# A nanobody against a RelE/ParE family toxin

A protein surface that mixes greasy side chains with carboxylates poses a double problem. A binder must cover the nonpolar groups closely, yet leave each acid either in water or with a polar partner. The site considered here, mostly helical with a few strand residues, is such a surface. It belongs to a type II toxin-antitoxin system RelE/ParE family toxin from Flavobacteriaceae, and the binder is a nanobody.

Target sequence: MEINFTTSANISFEDEIEFILRKWNLDEVEKFMNLVDDFVNNLSKNPYLGKKSNKRAIRVFVISKQTTVIYKVFDDINRIDVLYFWNNKRNPKDLKKYII

Starting nanobody: QVQLQESGGGLVAAGGSLRLSCAASGNIFNILMTGWYRQAPGKERELVASIFSAGVTVYADSVKGRFTISRDNAKNTVYLAMASLKPEDTAVYYCAARHWWLNRENASGRFGYQYWGQGTQVTVSS

The two are predicted to dock like this:
Amino acid sequence: MEINFTTSANISFEDEIEFILRKWNLDEVEKFMNLVDDFVNNLSKNPYLGKKSNKRAIRVFVISKQTTVIYKVFDDINRIDVLYFWNNKRNPKDLKKYII
Amino acid sequence: QVQLQESGGGLVAAGGSLRLSCAASGNIFNILMTGWYRQAPGKERELVASIFSAGVTVYADSVKGRFTISRDNAKNTVYLAMASLKPEDTAVYYCAARHWWLNRENASGRFGYQYWGQGTQVTVSS
Repeated sequence: MEINFTTSANISFEDEIEFILRKWNLDEVEKFMNLVDDFVNNLSKNPYLGKKSNKRAIRVFVISKQTTVIYKVFDDINRIDVLYFWNNKRNPKDLKKYII
Repeated sequence: QVQLQESGGGLVAAGGSLRLSCAASGNIFNILMTGWYRQAPGKERELVASIFSAGVTVYADSVKGRFTISRDNAKNTVYLAMASLKPEDTAVYYCAARHWWLNRENASGRFGYQYWGQGTQVTVSS
């Protein structure tokens, strides 16, 4: 299944990179990148890897203590859109536009 | 398939400055990051700096404060501005890039870079 990364996913991913650089170091960025790479590889094999949300076709997957990925499955065109890399320490109220 | 072409290498005196360029062509859409690596004779290739598609940058500790990575999206070109150069900066400098998806066949370096340029020699004389 084809995986597409939206503009919001790109920006939020790099926000997570900046957060890790600020709090830790480059070694921790490398570890995070490996987790994301593992997620992307597994998602291509199993689009339903993440948990269902209240919003149709939207799924969430916790990739680390810091970060949850939000994605949408388009079964009819065999495509997945990764929508957002959510920072788990943010106010959950701000998550609603992605999952409700 | 992405092709990377480095330029801007050369001989420079210690304390001097140099700017490397890396022009990308081919399937350049969906590139997650571009970076610079260097390899001195008898040493392993090491990360110098990388820039992500939305602009976040990372640097090796050895070059922080002296080197700056930047990008011109209109030219599909990534630059490495090198200042306060030292003899220990002498190396072949390689441009590298990767997509969001990892192709493990050709992936190398800390961040799984898939495409590599031919290298450009930087020599810093004392």

Numbering runs sequentially along each chain and follows no antibody scheme. All structures and binding changes here are computed predictions, not observations. Each mutant is made from the working design, the best so far, and compared with it.

## CDR2 and CDR3 at the helical face

The first mutant has glycine in place of the binder's Tyr59, a CDR2 residue that only grazes the target's Leu26. For this variant, the interface is predicted to bind no differently. Glycine is just as marginal a neighbour, and although the binder's Trp100 loses its packing against the target's Asn10, the tyrosine ring appears dispensable.

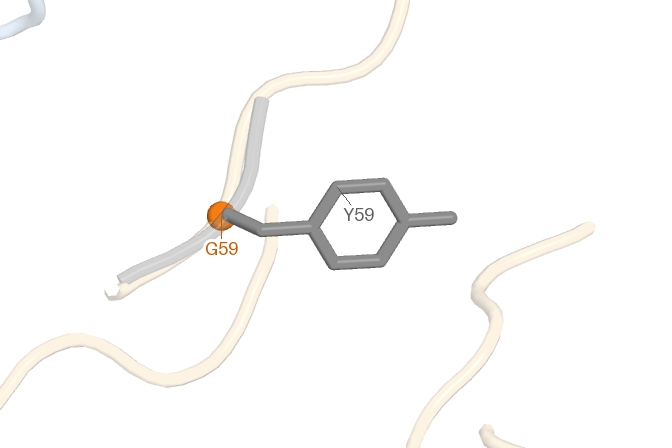
Glycine in place of Tyr59, with the old side chain gray and the new residue orange; target residues, blue in these close-ups, are too distant to appear here. Here and below, any dashes link polar atoms that lie close in one sampled model; the text goes by what most predictions agree on, which may be fewer bonds.

Val56, also in CDR2, packs against the target's Glu14 and Glu18 and hydrogen-bonds to Glu14 through its backbone. With serine in place of Val56, predicted affinity holds. Serine keeps those contacts and adds hydrogen bonds to both acids, which may only repay the cost of taking polar groups out of water.

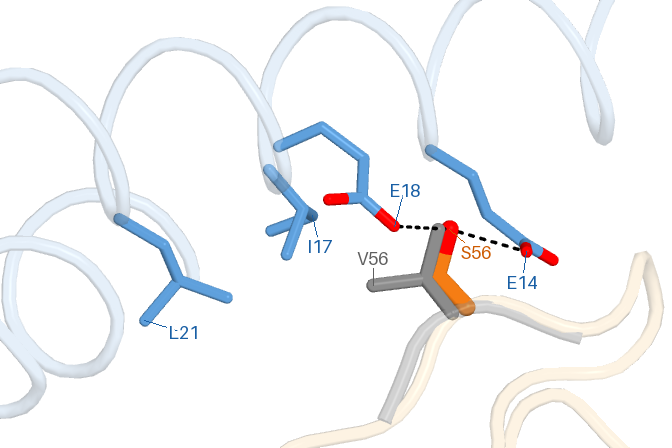
Serine in place of Val56, with the target's Glu14, Ile17, Glu18 and Leu21.

In CDR3, Trp100 lies against the target's Phe5, Asn10, Phe13 and Phe85 and hydrogen-bonds to Asn10. For lysine in place of Trp100, the computed verdict is no difference. Lysine merely brushes Asn10, but the binder's Trp101 now packs against the target's Phe5 and Val40, perhaps making up for the missing ring.

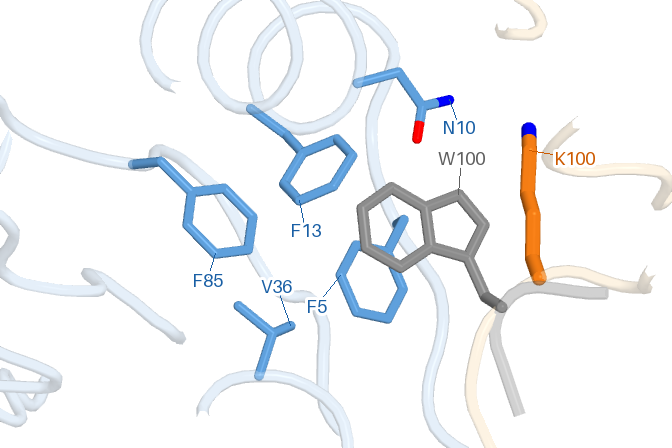
Lysine in place of Trp100, with the target's Phe5, Asn10, Phe13, Val36 and Phe85.

Phe52 of CDR2 rests on the target's Phe13, Glu14, Ile17 and Met33. With tyrosine in place of Phe52, the binder ends up binding worse in the model. The ring keeps all four neighbours, while the binder's Arg110 slips off the target's Leu26. A plausible cause is the added hydroxyl, which enters largely nonpolar surroundings and gains no hydrogen bond to the target.

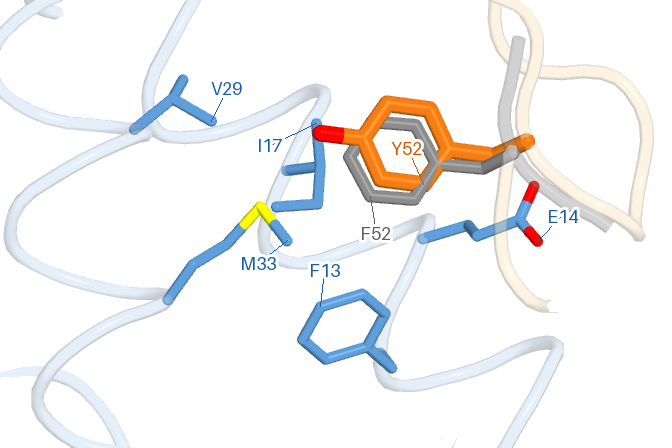
Tyrosine in place of Phe52, with the target's Phe13, Glu14, Ile17, Val29 and Met33.

Arg110 of CDR3 packs against the target's Leu26 and Glu30 and forms salt bridges with Asp27 and Glu30. The mutant with tryptophan in place of Arg110 should bind less tightly than the working design. Tryptophan retains the packing but cannot form the salt bridges, and the binder's Phe111 loses touch with Leu26. Bulk seems a poor replacement for charge beside these acids.

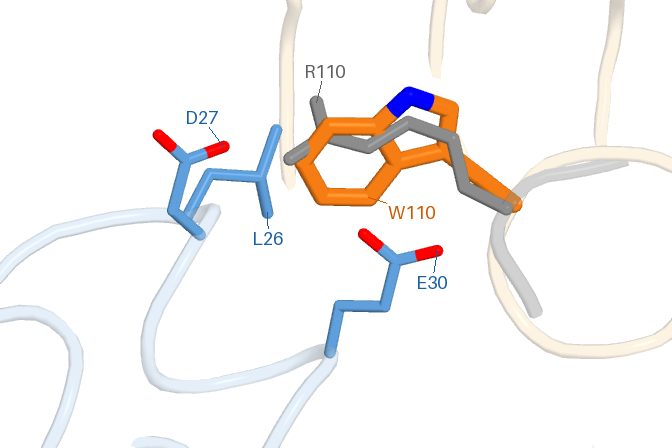
Tryptophan in place of Arg110, with the target's Leu26, Asp27 and Glu30.

Glycine in place of Val56 removes the side chain that lies against the target's Glu14 and Glu18. For this variant, the modelled interface binds worse. Only the backbone hydrogen bond to Glu14 survives. Since serine is tolerated, the position probably needs a side chain against the glutamates, though not necessarily a greasy one; glycine may also loosen the loop.

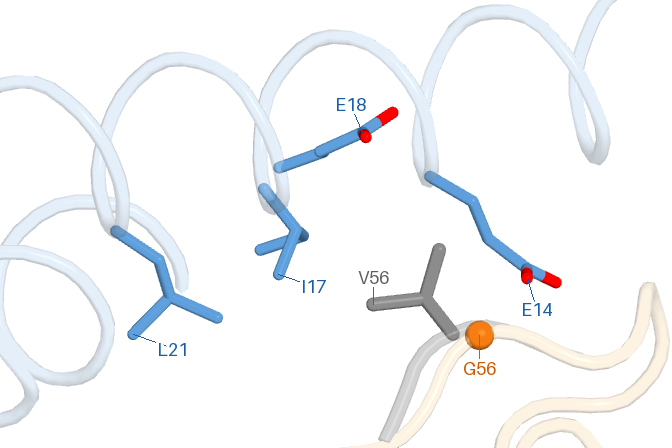
Glycine in place of Val56, with the target's Glu14, Ile17, Glu18 and Leu21.

## Around the target's phenylalanines

The binder's Leu32, in CDR1, packs against the target's Phe13. As a result of putting serine in place of Leu32, predicted affinity decreases. Serine makes no lasting contact, and the binder's Trp100 parts from the target's Phe85. Leucine may therefore both cover Phe13 and steady the nearby tryptophan.

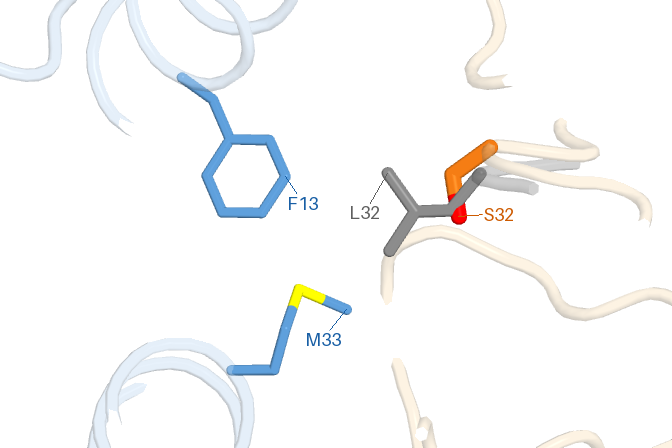
Serine in place of Leu32, with the target's Phe13 and Met33.

Isoleucine in place of Trp100 removes the ring that touches the target's Phe5, Asn10, Phe13 and Phe85. The computed verdict is worse binding. Isoleucine reaches only Phe5, and the hydrogen bond is gone. Lost contacts cannot be the whole explanation, because lysine loses more at no predicted cost. The difference may be that the binder's Trp101 gains no compensating contacts here.

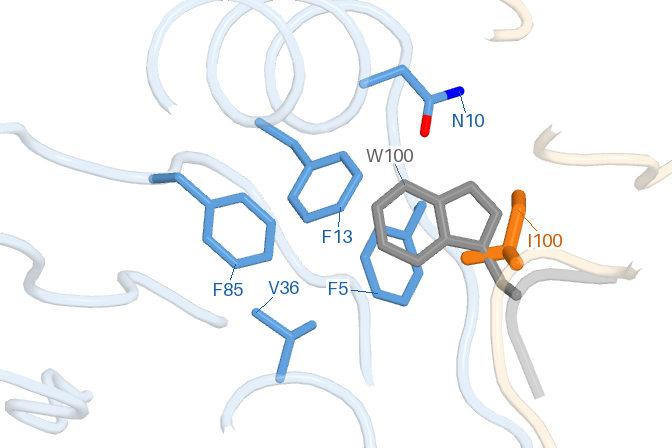
Isoleucine in place of Trp100, with the target's Phe5, Asn10, Phe13, Val36 and Phe85.

With glycine in place of Leu32, the CDR1 partner of the target's Phe13, the binder ends up with weaker predicted binding. Glycine holds no target residue, and the binder's Trp100 loses both its packing on Phe85 and its hydrogen bond to Asn10. As with serine, shortening this side chain seems to unsettle CDR3 as well.

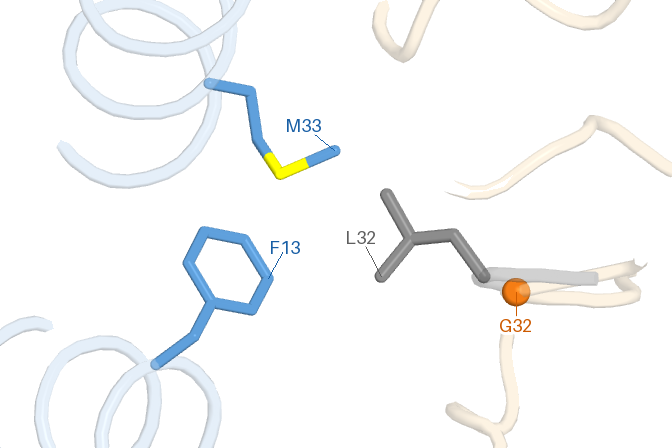
Glycine in place of Leu32, with the target's Phe13 and Met33.

## The middle of CDR3

The binder's Leu102 packs against the target's Asp37. The mutant with proline in place of Leu102 should bind more tightly than the working design. Proline keeps Asp37 and adds the target's Val40, and its ring, which restricts the backbone, may hold the loop in a shape suited to the helix. The substitution is carried forward.

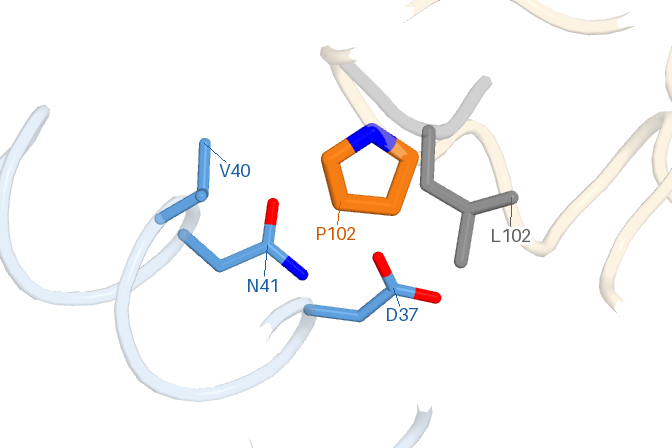
Proline in place of Leu102, with the target's Asp37, Val40 and Asn41.

The adjacent Trp101 makes only glancing contact with the target's Ile3 and Val40. For the variant with isoleucine in place of Trp101, the interface is predicted to bind better. Isoleucine settles against Ile3, suggesting that a compact aliphatic group fits this strand residue better than a broad ring does. It joins Pro102 in the working design.

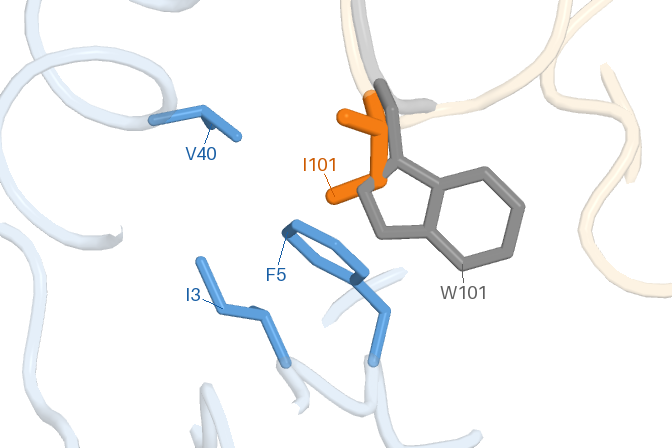
Isoleucine in place of Trp101, with the target's Ile3, Phe5 and Val40.

## The CDR2 face and its CDR1 neighbour

Threonine in place of Val56 keeps the branched shape that lies against the target's Glu14 and Glu18. As a result of the substitution, computed affinity holds. Like serine, threonine preserves the contacts and hydrogen-bonds to both acids, so extra hydrogen bonds again bring no apparent net gain.

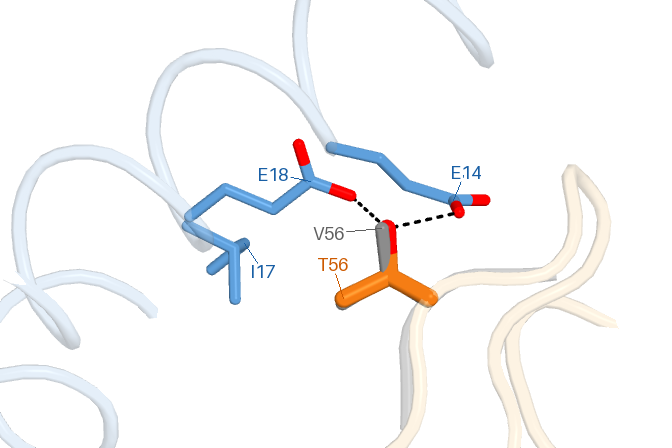
Threonine in place of Val56, with the target's Glu14, Ile17 and Glu18.

The binder's Ala54 touches the target's Ile11 and Glu14, with a backbone hydrogen bond to the latter. For valine in place of Ala54, the prediction is no difference. Valine keeps these contacts and also reaches Asn10, so there seems to be room for more bulk but little reward.

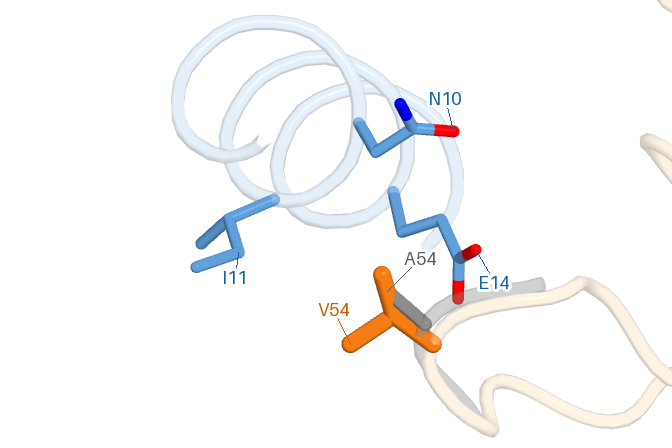
Valine in place of Ala54, with the target's Asn10, Ile11 and Glu14.

Phe29 of CDR1 has no persistent contact with the target. With aspartate in place of Phe29, the binder ends up binding about as well as before in the model. Aspartate also stays clear, which probably explains why a new negative charge is tolerated against so acidic a site.

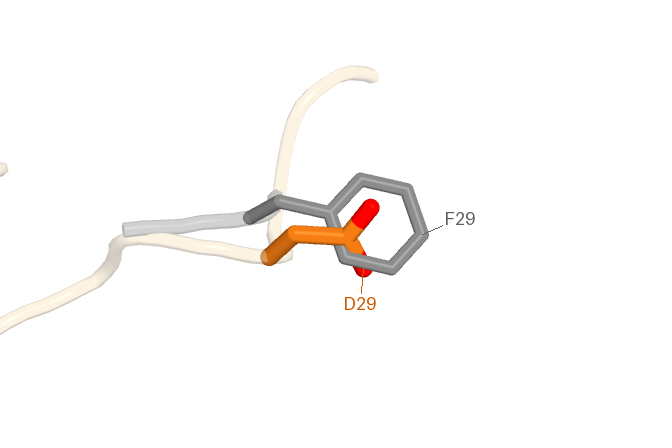
Aspartate in place of Phe29, with no target residue near enough to be drawn.

Serine in place of Phe52 takes away the ring lying on the target's Phe13, Glu14, Ile17 and Met33. This mutant should bind far less tightly than the working design. It yields no reliable bound structure, so its contacts cannot be described. Taken with the tyrosine result, this suggests that the patch needs a large, wholly nonpolar side chain.

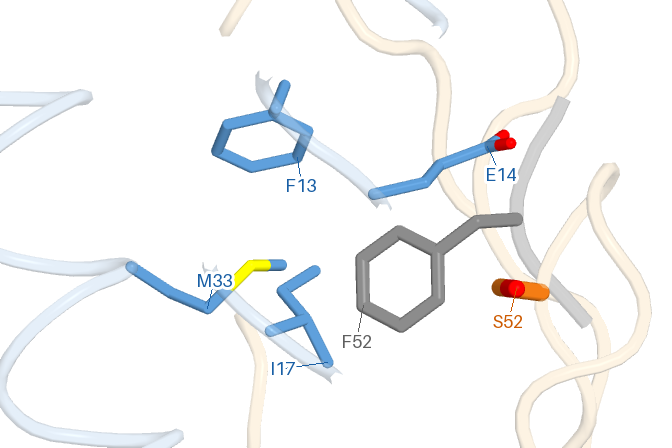
Serine in place of Phe52, with the target's Phe13, Glu14, Ile17 and Met33.

## Aliphatic contacts in CDR2 and CDR3

The binder's Val58 packs against the target's Leu21 and Leu26. For the variant with isoleucine in place of Val58, predicted binding is no different. Isoleucine meets the same two leucines, and its extra carbon apparently adds little.

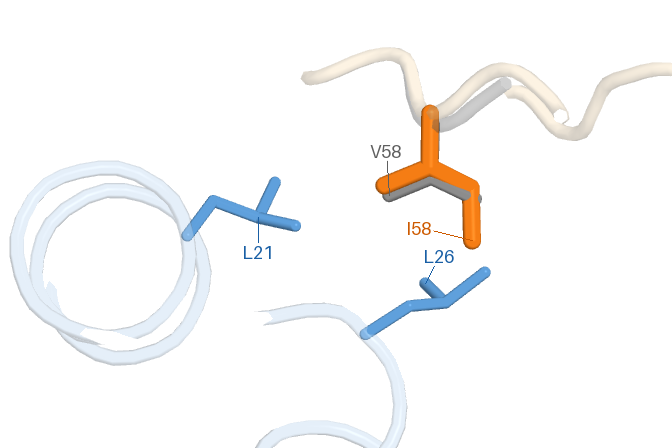
Isoleucine in place of Val58, with the target's Leu21 and Leu26.

The binder's Pro102 sits against the target's Asp37 and Val40. As a result of putting tryptophan in place of Pro102, predicted affinity decreases. Tryptophan keeps Val40 but trades Asp37 for Ile3, and the target's Asn10 loses a hydrogen bond from the binder's Ser53 and packing from Trp100. The bulky ring may shift the binder while giving up proline's restraint.

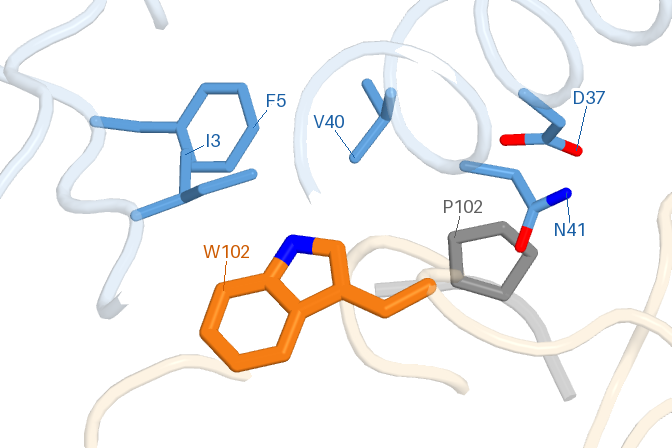
Tryptophan in place of Pro102, with the target's Ile3, Phe5, Asp37, Val40 and Asn41.

## What the site asks of a binder

The best design overall carries isoleucine in place of Trp101 and proline in place of Leu102. It is predicted to bind far better than the starting nanobody, with a confidently modelled interface.

Final nanobody: QVQLQESGGGLVAAGGSLRLSCAASGNIFNILMTGWYRQAPGKERELVASIFSAGVTVYADSVKGRFTISRDNAKNTVYLAMASLKPEDTAVYYCAARHWIPNRENASGRFGYQYWGQGTQVTVSS

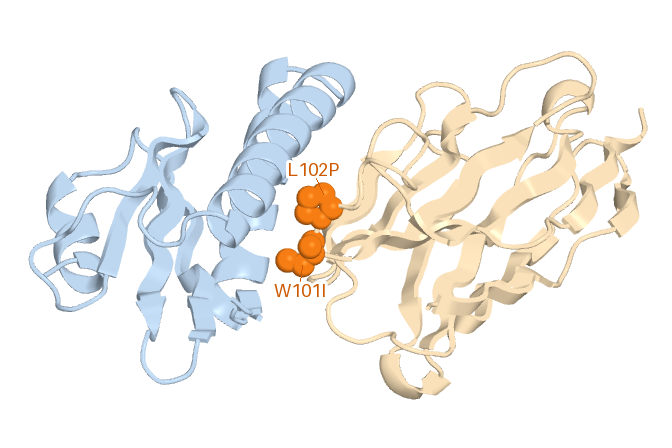
The final complex, with the target pale blue, the binder pale orange and the side chains that differ from the start as orange spheres.

The predictions favor a nonpolar centre, with the binder's Phe52 on the target's Phe13, Ile17 and Met33, and its Leu32 beside Phe13. In CDR3 they favor isoleucine at 101 against the target's Ile3 and proline at 102 against Asp37 and Val40. Trp100 covers the target's phenylalanines; lysine matches it, but is tested only with Trp101 still present.

Among the acids, the predictions favor arginine at binder position 110, paired with the target's Asp27 and Glu30, and a small side chain at 56, whether valine, serine or threonine, against Glu14 and Glu18. The binder's Ser53, Gly55, Arg98, Arg104 and Phe111 also contribute modelled contacts but are never varied. Positions 29, 54, 58 and 59 accept the substitutions tried without gain.

The changes to avoid, on these predictions, are shrinking Leu32 or Phe52, adding a hydroxyl to Phe52, cutting position 56 back to glycine, placing isoleucine at 100, and putting tryptophan at 102 or 110.